# Shaping a nanobody against a hemerythrin-like protein

The target is a hemerythrin-like domain-containing protein from Xanthomonadales.

Target sequence: MGFFDRLFGKKESQPAPVATHHAGTPRGISYDPTLIERLKGDHEDLVALYQRIGTLLEAGQFGDIRSELVNFKTRFEAHILTENVRFYVYLEQNLPDAHDMELMRDFRREMNTIARGVVDFVKKYQFAAFDATVREQFVNDYGAVGALLAQRIEREESNLYPLYQSA

Starting nanobody: QLQLVESGGGLVQPGGSLRLSCEASGFTVSTSTIGWYRQAPGKQRELVAFIFFFGITIYADSVKGRFTISRDNAKNTVYLQMNSLRPEDTAIYYCAAYPGGSPDGSKYWGKGTPVTVSS

Here is the predicted structure of the unmutated complex.
Amino acid sequence: MGFFDRLFGKKESQPAPVATHHAGTPRGISYDPTLIERLKGDHEDLVALYQRIGTLLEAGQFGDIRSELVNFKTRFEAHILTENVRFYVYLEQNLPDAHDMELMRDFRREMNTIARGVVDFVKKYQFAAFDATVREQFVNDYGAVGALLAQRIEREESNLYPLYQSA
Amino acid sequence: QLQLVESGGGLVQPGGSLRLSCEASGFTVSTSTIGWYRQAPGKQRELVAFIFFFGITIYADSVKGRFTISRDNAKNTVYLQMNSLRPEDTAIYYCAAYPGGSPDGSKYWGKGTPVTVSS
């Protein structure tokens, strides 16, 4: 039984909304040579925001934690949206290899599950009163979500983003 | 396989010091969130100290200023330096980690190392 199961309930979680692929129409999605650099920049910004939340926790500035959680969620959702509507749409149209296509689709499913977990983590605490019990719960959840974010970022940059190439 | 092996516990007098070690295998401490819990007899397990993958540390209020968590990435080991020990610090101390590569966010636990603070 993993952290997501305890924090967010059992595997009845639905994936985050996924852009619908329109197989019958040409897309305006062309190769964007700046996309991967922008997505990696988003990752750096997200890590910095996440680390800032930890600094606020250490300093006991709990009101600021709640607002930074909302800021993090907003930035995270925007990043996921960009991946869904630009990165994944392009790959669905242009990956030539069936093995790489399966890899990309498996990765997308995993990322949607992680994304829902991150959003639920923010929602759990964004209106919380931080008494001693809630602080300990937050430290545990913050640590677990941080580990998942680090894994996701590393796997995206190492294994997934290199699939994005001009046709 | 992921493993956490604690050592360094024992019997110590009040005011004394101990250093606990937690050696990790199967994952890298530098990319993980890892730390210490303790459980005194008849009490719920409580968080003592954590070091997050980006270096920030969190302590329980009861140990702030007396305990210090640190890591040695070359040895893949996390330490808990416990100073000014009190009888209420008597507990089994458990290392726990969220490995940086964990696909489901599962927490892993060591078997624990006992610490007794008594005169």

All structures and binding outcomes here are computed predictions, and none has been checked by experiment.

## The CDR2 tip and its companion loops

Round 1: What happens when the binder's CDR2 takes Phe53 to Pro and Phe54 to Gly?

Prediction: Binding is reduced, and the starting sequence remains the working design. Originally, Phe53 rests on target Gly146 and Ala150, and Phe54 on target Gln51 and Tyr142. With both rings gone, the nanobody cannot be placed reliably.

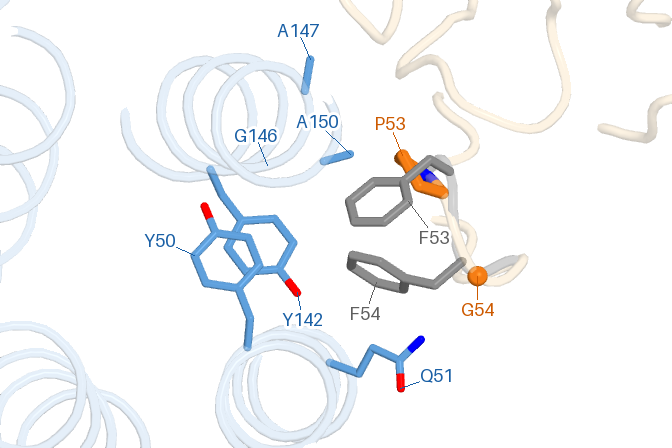
Phe53 to Pro and Phe54 to Gly, overlaid on the earlier pose near target Gln51 and Ala150, with old side chains gray, new ones orange and target residues blue. Here and below, any dashes link polar atoms that lie close in one sampled model; the text counts only contacts that most of the models share.

Round 2: What about Phe53 to Asp, with Pro103 to Leu in CDR3?

Prediction: The pair is expected to impair binding and is dropped. No dependable pose emerges. Asp puts a charge where a ring covered target Gly146 and Ala150, which may be costly, while Pro103 only grazed target Leu148 and Gln151. The two effects cannot be separated.

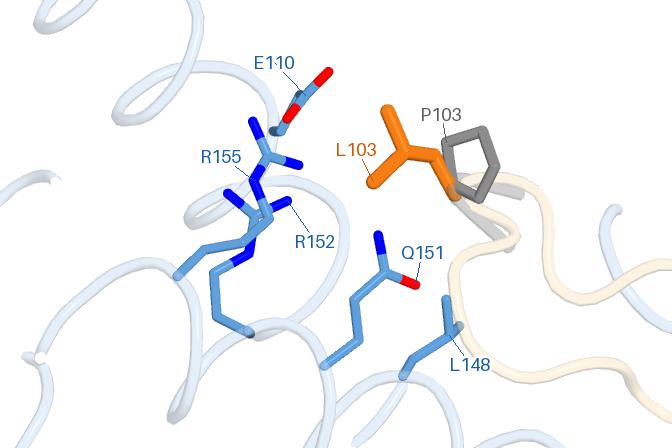
Pro103 to Leu, near target Glu110, Leu148 and Gln151.

## CDR1 and CDR3 along the target helix

Round 3: How does the binder respond to Thr33 to Ala in CDR1 and Ser102 to Asp in CDR3?

Prediction: Binding is greatly improved, and both mutations enter the working design. Ala33 lies against target Gly143, as Thr did, while Asp102 only brushes target Leu148. Binder Pro103 gains target Glu110 and Thr113, and binder Phe53 reaches target Val47, though binder Phe52 loses target Val139. A smaller residue facing glycine may allow a closer fit, but neither mutation is tested alone.

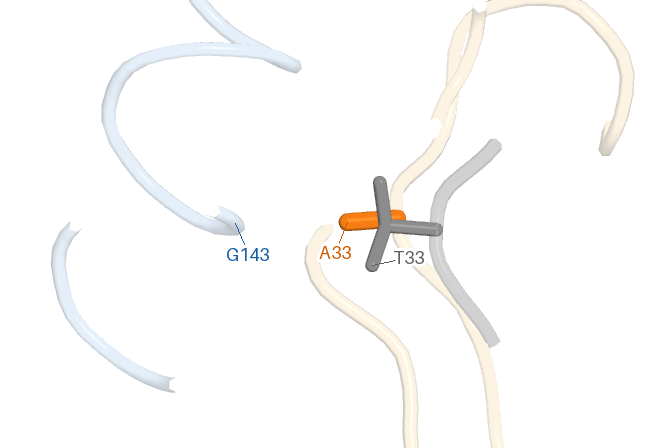
Thr33 to Ala, opposite target Gly143.

Round 4: What does Gly100 to Leu do in CDR3?

Prediction: It is very damaging to modelled binding, so Gly stays. The glycine skims target Ala147, Leu148 and Gln151, whereas the Leu variant has no trustworthy pose. There may be too little room for a side chain.

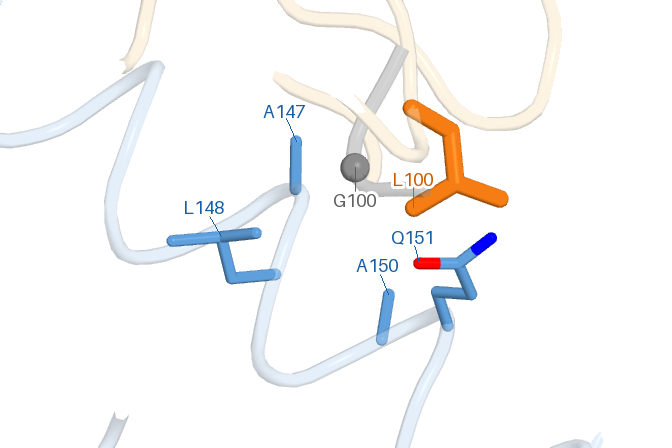
Gly100 to Leu, beside target Ala147, Leu148 and Gln151.

Round 5: And Gly100 to Ser?

Prediction: Binding is again sharply reduced, and the mutation is discarded. Even this small, polar residue leaves the placement uncertain. That suggests the loop needs either glycine's very close approach to the target helix or a backbone shape that other residues adopt poorly.

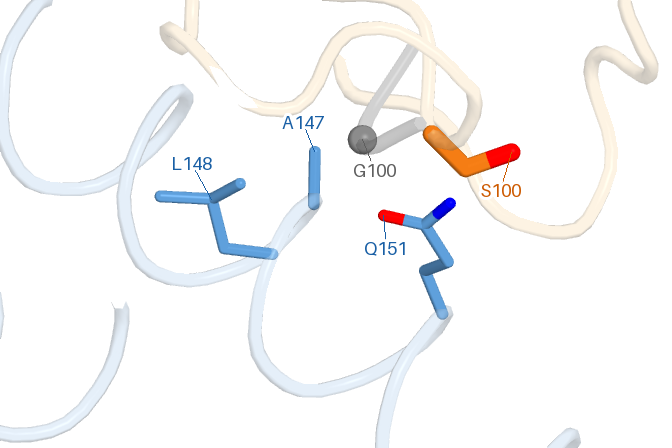
Gly100 to Ser, beside target Ala147, Leu148 and Gln151.

## The aromatic contacts of CDR2 and CDR3

Round 6: What follows from Phe53 to Pro alone?

Prediction: This design is far superior by the score and becomes the working design. Pro53 keeps target Gly146 and Ala150 but gives up Val47. Its neighbour Phe54 trades target Tyr142 for Val47 and Leu149 and gains a backbone hydrogen bond to target Gln51. Proline may stiffen the turn so that it presents the ring well. This points to Phe54 to Gly as the likely problem in round 1, although the background differs.

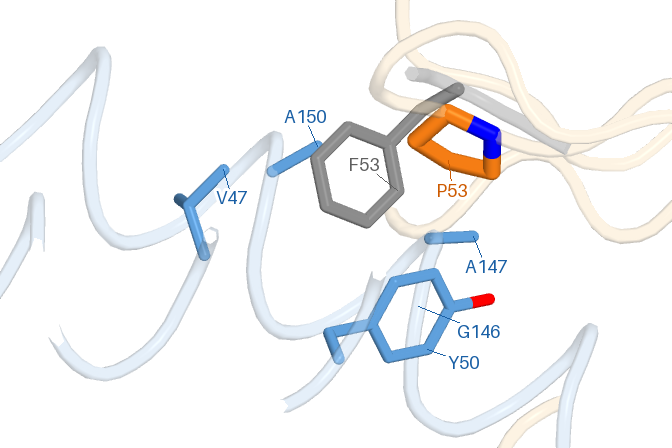
Phe53 to Pro, near target Val47, Gly146 and Ala150.

Round 7: How do Phe54 to Leu and, in CDR3, Tyr98 to Ile fare together?

Prediction: Binding is essentially unchanged, and the working design stands. Leu54 retains target Val47, Tyr50 and Ala150, plus the backbone bond to Gln51. Ile98 still covers target Asn140, Gly143 and Ala144, although binder positions 98 and 37 lose their hydrogen bonds to Asn140. Hydrophobic bulk seems to matter more than aromaticity at the mutated sites.

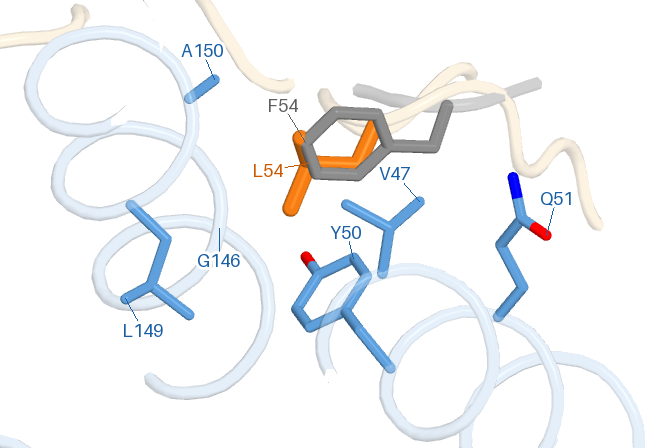
Phe54 to Leu, among target Val47, Tyr50, Gln51 and Ala150.

Round 8: What if the pair is Phe54 to Gly and Tyr98 to Phe?

Prediction: Binding is severely impaired, and neither mutation is kept. The variant finds no reliable pose. Glycine removes the ring that spanned target Val47, Tyr50, Gln51, Leu149 and Ala150, while position 98 loses only a hydroxyl. Since round 7 did without that hydroxyl, Gly54 is the likelier cause.

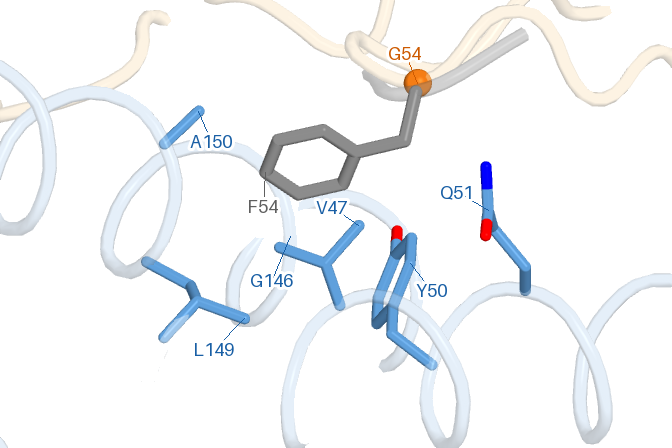
Phe54 to Gly, overlaid on the earlier pose near target Val47, Tyr50 and Ala150.

## CDR3 from target Asn140 to Arg152

Round 9: What is the effect of Gly101 to Gln?

Prediction: The mutation is advantageous for computed binding and joins the working design. Gly101 had only a glancing contact with target Gln151. Now binder Gln101 and Gly100 both make backbone hydrogen bonds to target Arg152, while binder Lys64 loses its salt bridge to target Glu58. Because the new bonds use the backbone, Gln may act by settling the loop's shape.

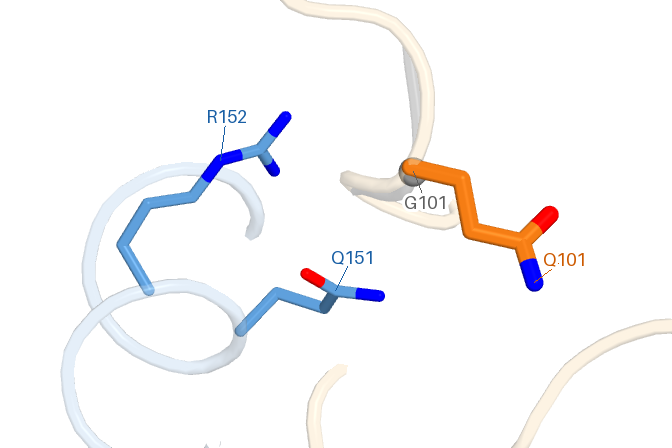
Gly101 to Gln, beside target Gln151 and Arg152.

Round 10: Where does Tyr98 to Phe lead on its own?

Prediction: It is tolerated, with binding about the same, and Tyr is retained. Phe sits on target Asn140, Gly143 and Ala144 just as Tyr does, but without the hydrogen bond to Asn140. That bond appears dispensable, which further implicates Gly54 in round 8.

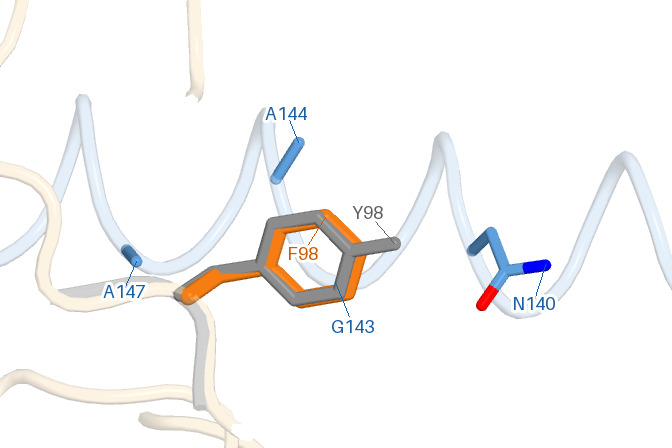
Tyr98 to Phe, over target Asn140, Gly143 and Ala144.

## Where the loops meet the helices

Round 11: What comes of Phe54 to Asn in CDR2?

Prediction: Binding is greatly reduced, so Phe stays. Its ring lies among target Val47, Tyr50, Gln51 and Ala150, and the Asn variant cannot be positioned with confidence. A short, polar amide probably covers this largely nonpolar patch poorly, consistent with Leu being accepted and both Gly variants losing ground.

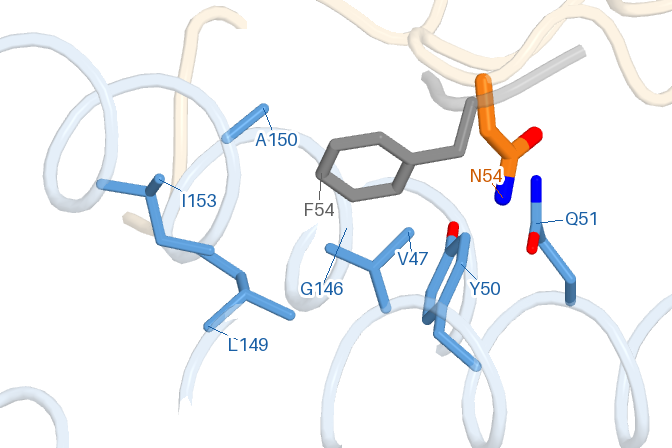
Phe54 to Asn, overlaid on the earlier pose near target Val47, Tyr50 and Gln51.

Round 12: How does CDR3 take Gly100 to His?

Prediction: The variant is far inferior by the score and is set aside. His100 leans on target Ala147 in place of glycine's backbone bond to Arg152, and the nanobody shifts. Binder Tyr37, Leu47 and Pro53 lose target Asn140, Val139 and Ala150, respectively. New salt bridges to target Glu58 and Glu136 apparently cannot compensate.

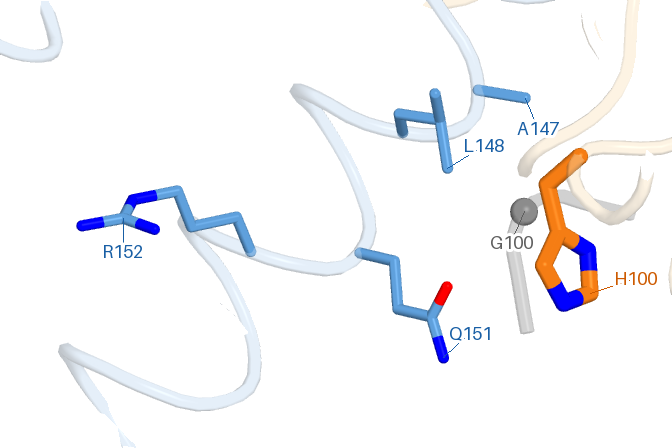
Gly100 to His, near target Ala147 and Arg152.

Round 13: What do Phe52 to Ser in CDR2 and Asp102 to Arg in CDR3 bring?

Prediction: Together they impair binding and are not carried forward. Phe52 covered target Val139, Tyr142 and Gly143, whereas Ser meets target Tyr50, and binder Phe50 takes over Val139 and Gly143. Arg102 makes no lasting contact, and both backbone bonds to target Arg152 vanish. Lost packing or repulsion between the arginines could each contribute.

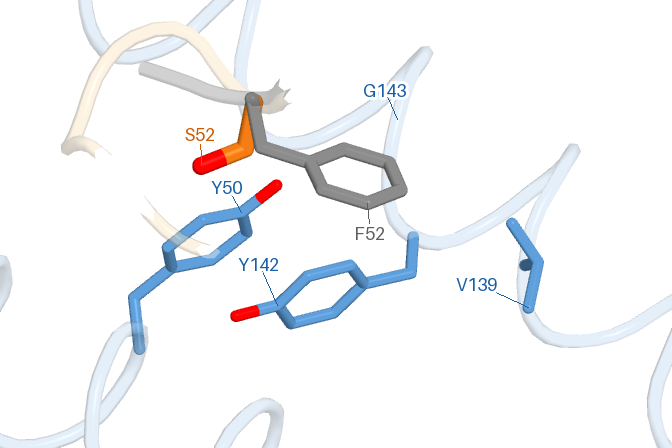
Phe52 to Ser, near target Tyr50, Val139 and Tyr142.

Round 14: What happens with Ser32 to Phe in CDR1?

Prediction: Modelled binding is strongly reduced, and Ser remains. Ser32 hardly reaches target Ala147, while Phe settles against target Gln151. However, binder Leu47 and Phe52 lose target Val139, and binder Gly100 loses its bond to target Arg152. The ring may gain its contact by levering others apart.

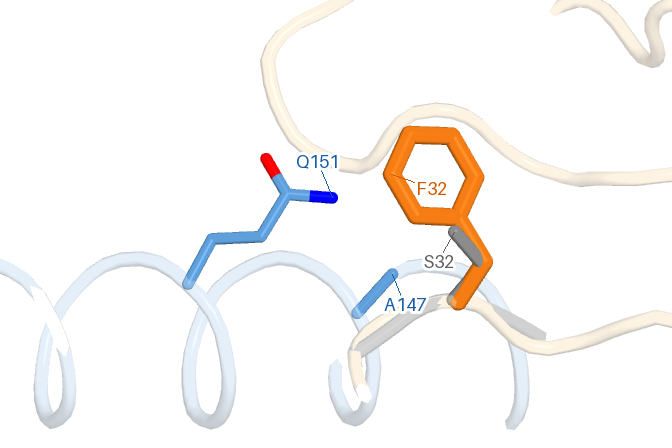
Ser32 to Phe, beside target Ala147 and Gln151.

## The span of CDR3

Round 15: How about Tyr98 to Arg with Pro103 to Asn?

Prediction: The combination is inferior by the score, leaving the working design as it is. Arg98 hydrogen bonds to the backbone of target Asn140 and keeps Ala144, but loses Gly143. Asn103 holds target Glu110 without proline's contacts to Thr113 and Ile114. The bonds to target Arg152 also disappear. Either polar substitution could be unsettling the loop.

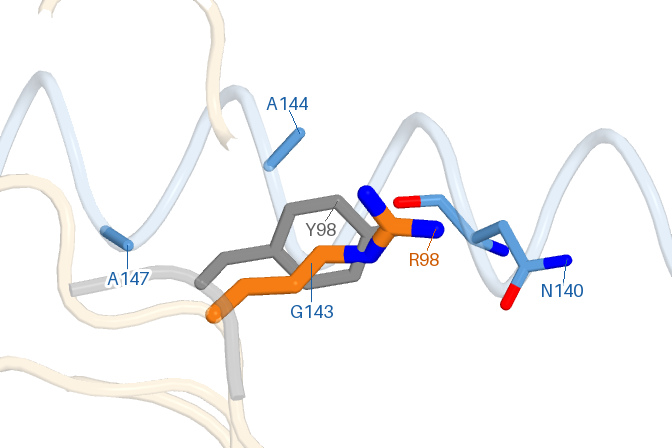
Tyr98 to Arg, over target Asn140, Gly143 and Ala144.

Round 16: What results from Gly100 to Trp?

Prediction: It is highly damaging to binding and is rejected. Trp presses on target Ala147 and Gln151, but binder positions 100 and 101 no longer bond to target Arg152. Binder Tyr98 also loses target Gly143, and binder Pro103 loses target Glu110. With Leu, Ser, His and Trp all faring badly, having a side chain at all looks like the problem.

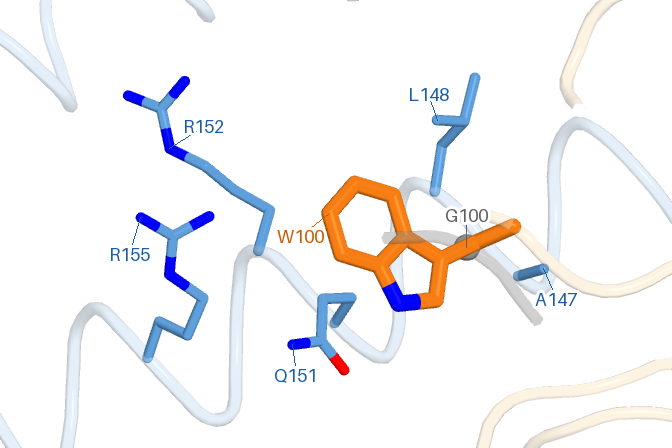
Gly100 to Trp, near target Ala147, Gln151 and Arg152.

## CDR2 beside target Gly54

Round 17: What does Ile56 to Ser do?

Prediction: Binding is roughly unchanged, and the working design keeps Ile. Ile56 rests against target Gln51 and Gly54, which Ser only grazes. Meanwhile, binder Thr31 gains target Gln151 and binder Pro53 gains target Ala147. Either the Ile contacts contribute little or these gains offset their loss.

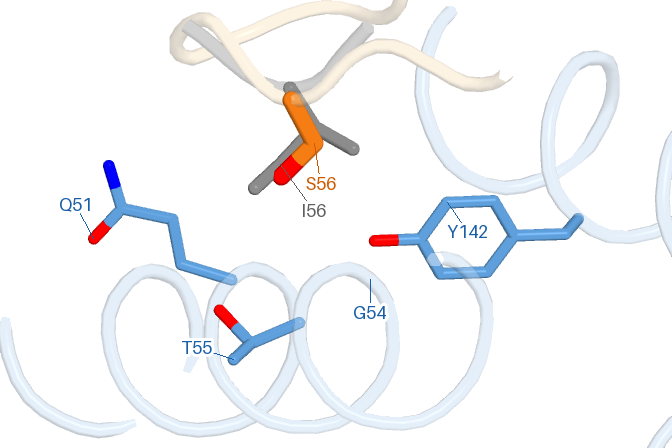
Ile56 to Ser, near target Gln51, Gly54 and Tyr142.

## The whole interface

The best design carries Thr33 to Ala, Phe53 to Pro, Gly101 to Gln and Ser102 to Asp. Its predicted binding is greatly improved over the start, and its interface is modelled with confidence.

Final nanobody: QLQLVESGGGLVQPGGSLRLSCEASGFTVSTSAIGWYRQAPGKQRELVAFIFPFGITIYADSVKGRFTISRDNAKNTVYLQMNSLRPEDTAIYYCAAYPGQDPDGSKYWGKGTPVTVSS

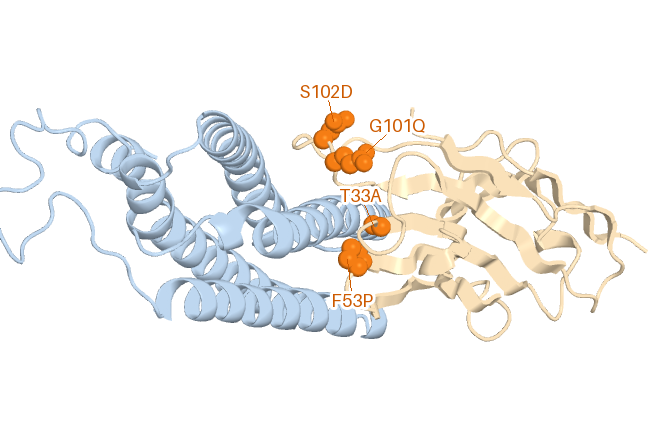
The final complex, with the target pale blue, the binder pale orange and side chains that differ from the start as orange spheres.

## What this target wants from a binder

The predictions favor compact residues against the target helix that carries Gly143, Gly146, Ala147 and Ala150. On the binder, that means Pro53, Gly100 and a small residue at 32. Ala33 fits this pattern, although its benefit is seen only together with Asp102.

Around these, they favor hydrophobic cover: Phe or Leu at binder position 54 against target Val47 and Tyr50, and Tyr, Phe or Ile at 98 over target Asn140, Gly143 and Ala144. Binder Phe52 and Pro103 look worth keeping, on the evidence of paired mutations only. Binder Gln101 is favored, apparently because it helps the CDR3 backbone bond to target Arg152, while binder position 56 accepts Ile or Ser.

The predictions argue against replacing binder Gly100, placing Gly or Asn at 54, or putting a large ring at 32. On this surface, a new contact from a bigger side chain can come at the cost of better ones elsewhere.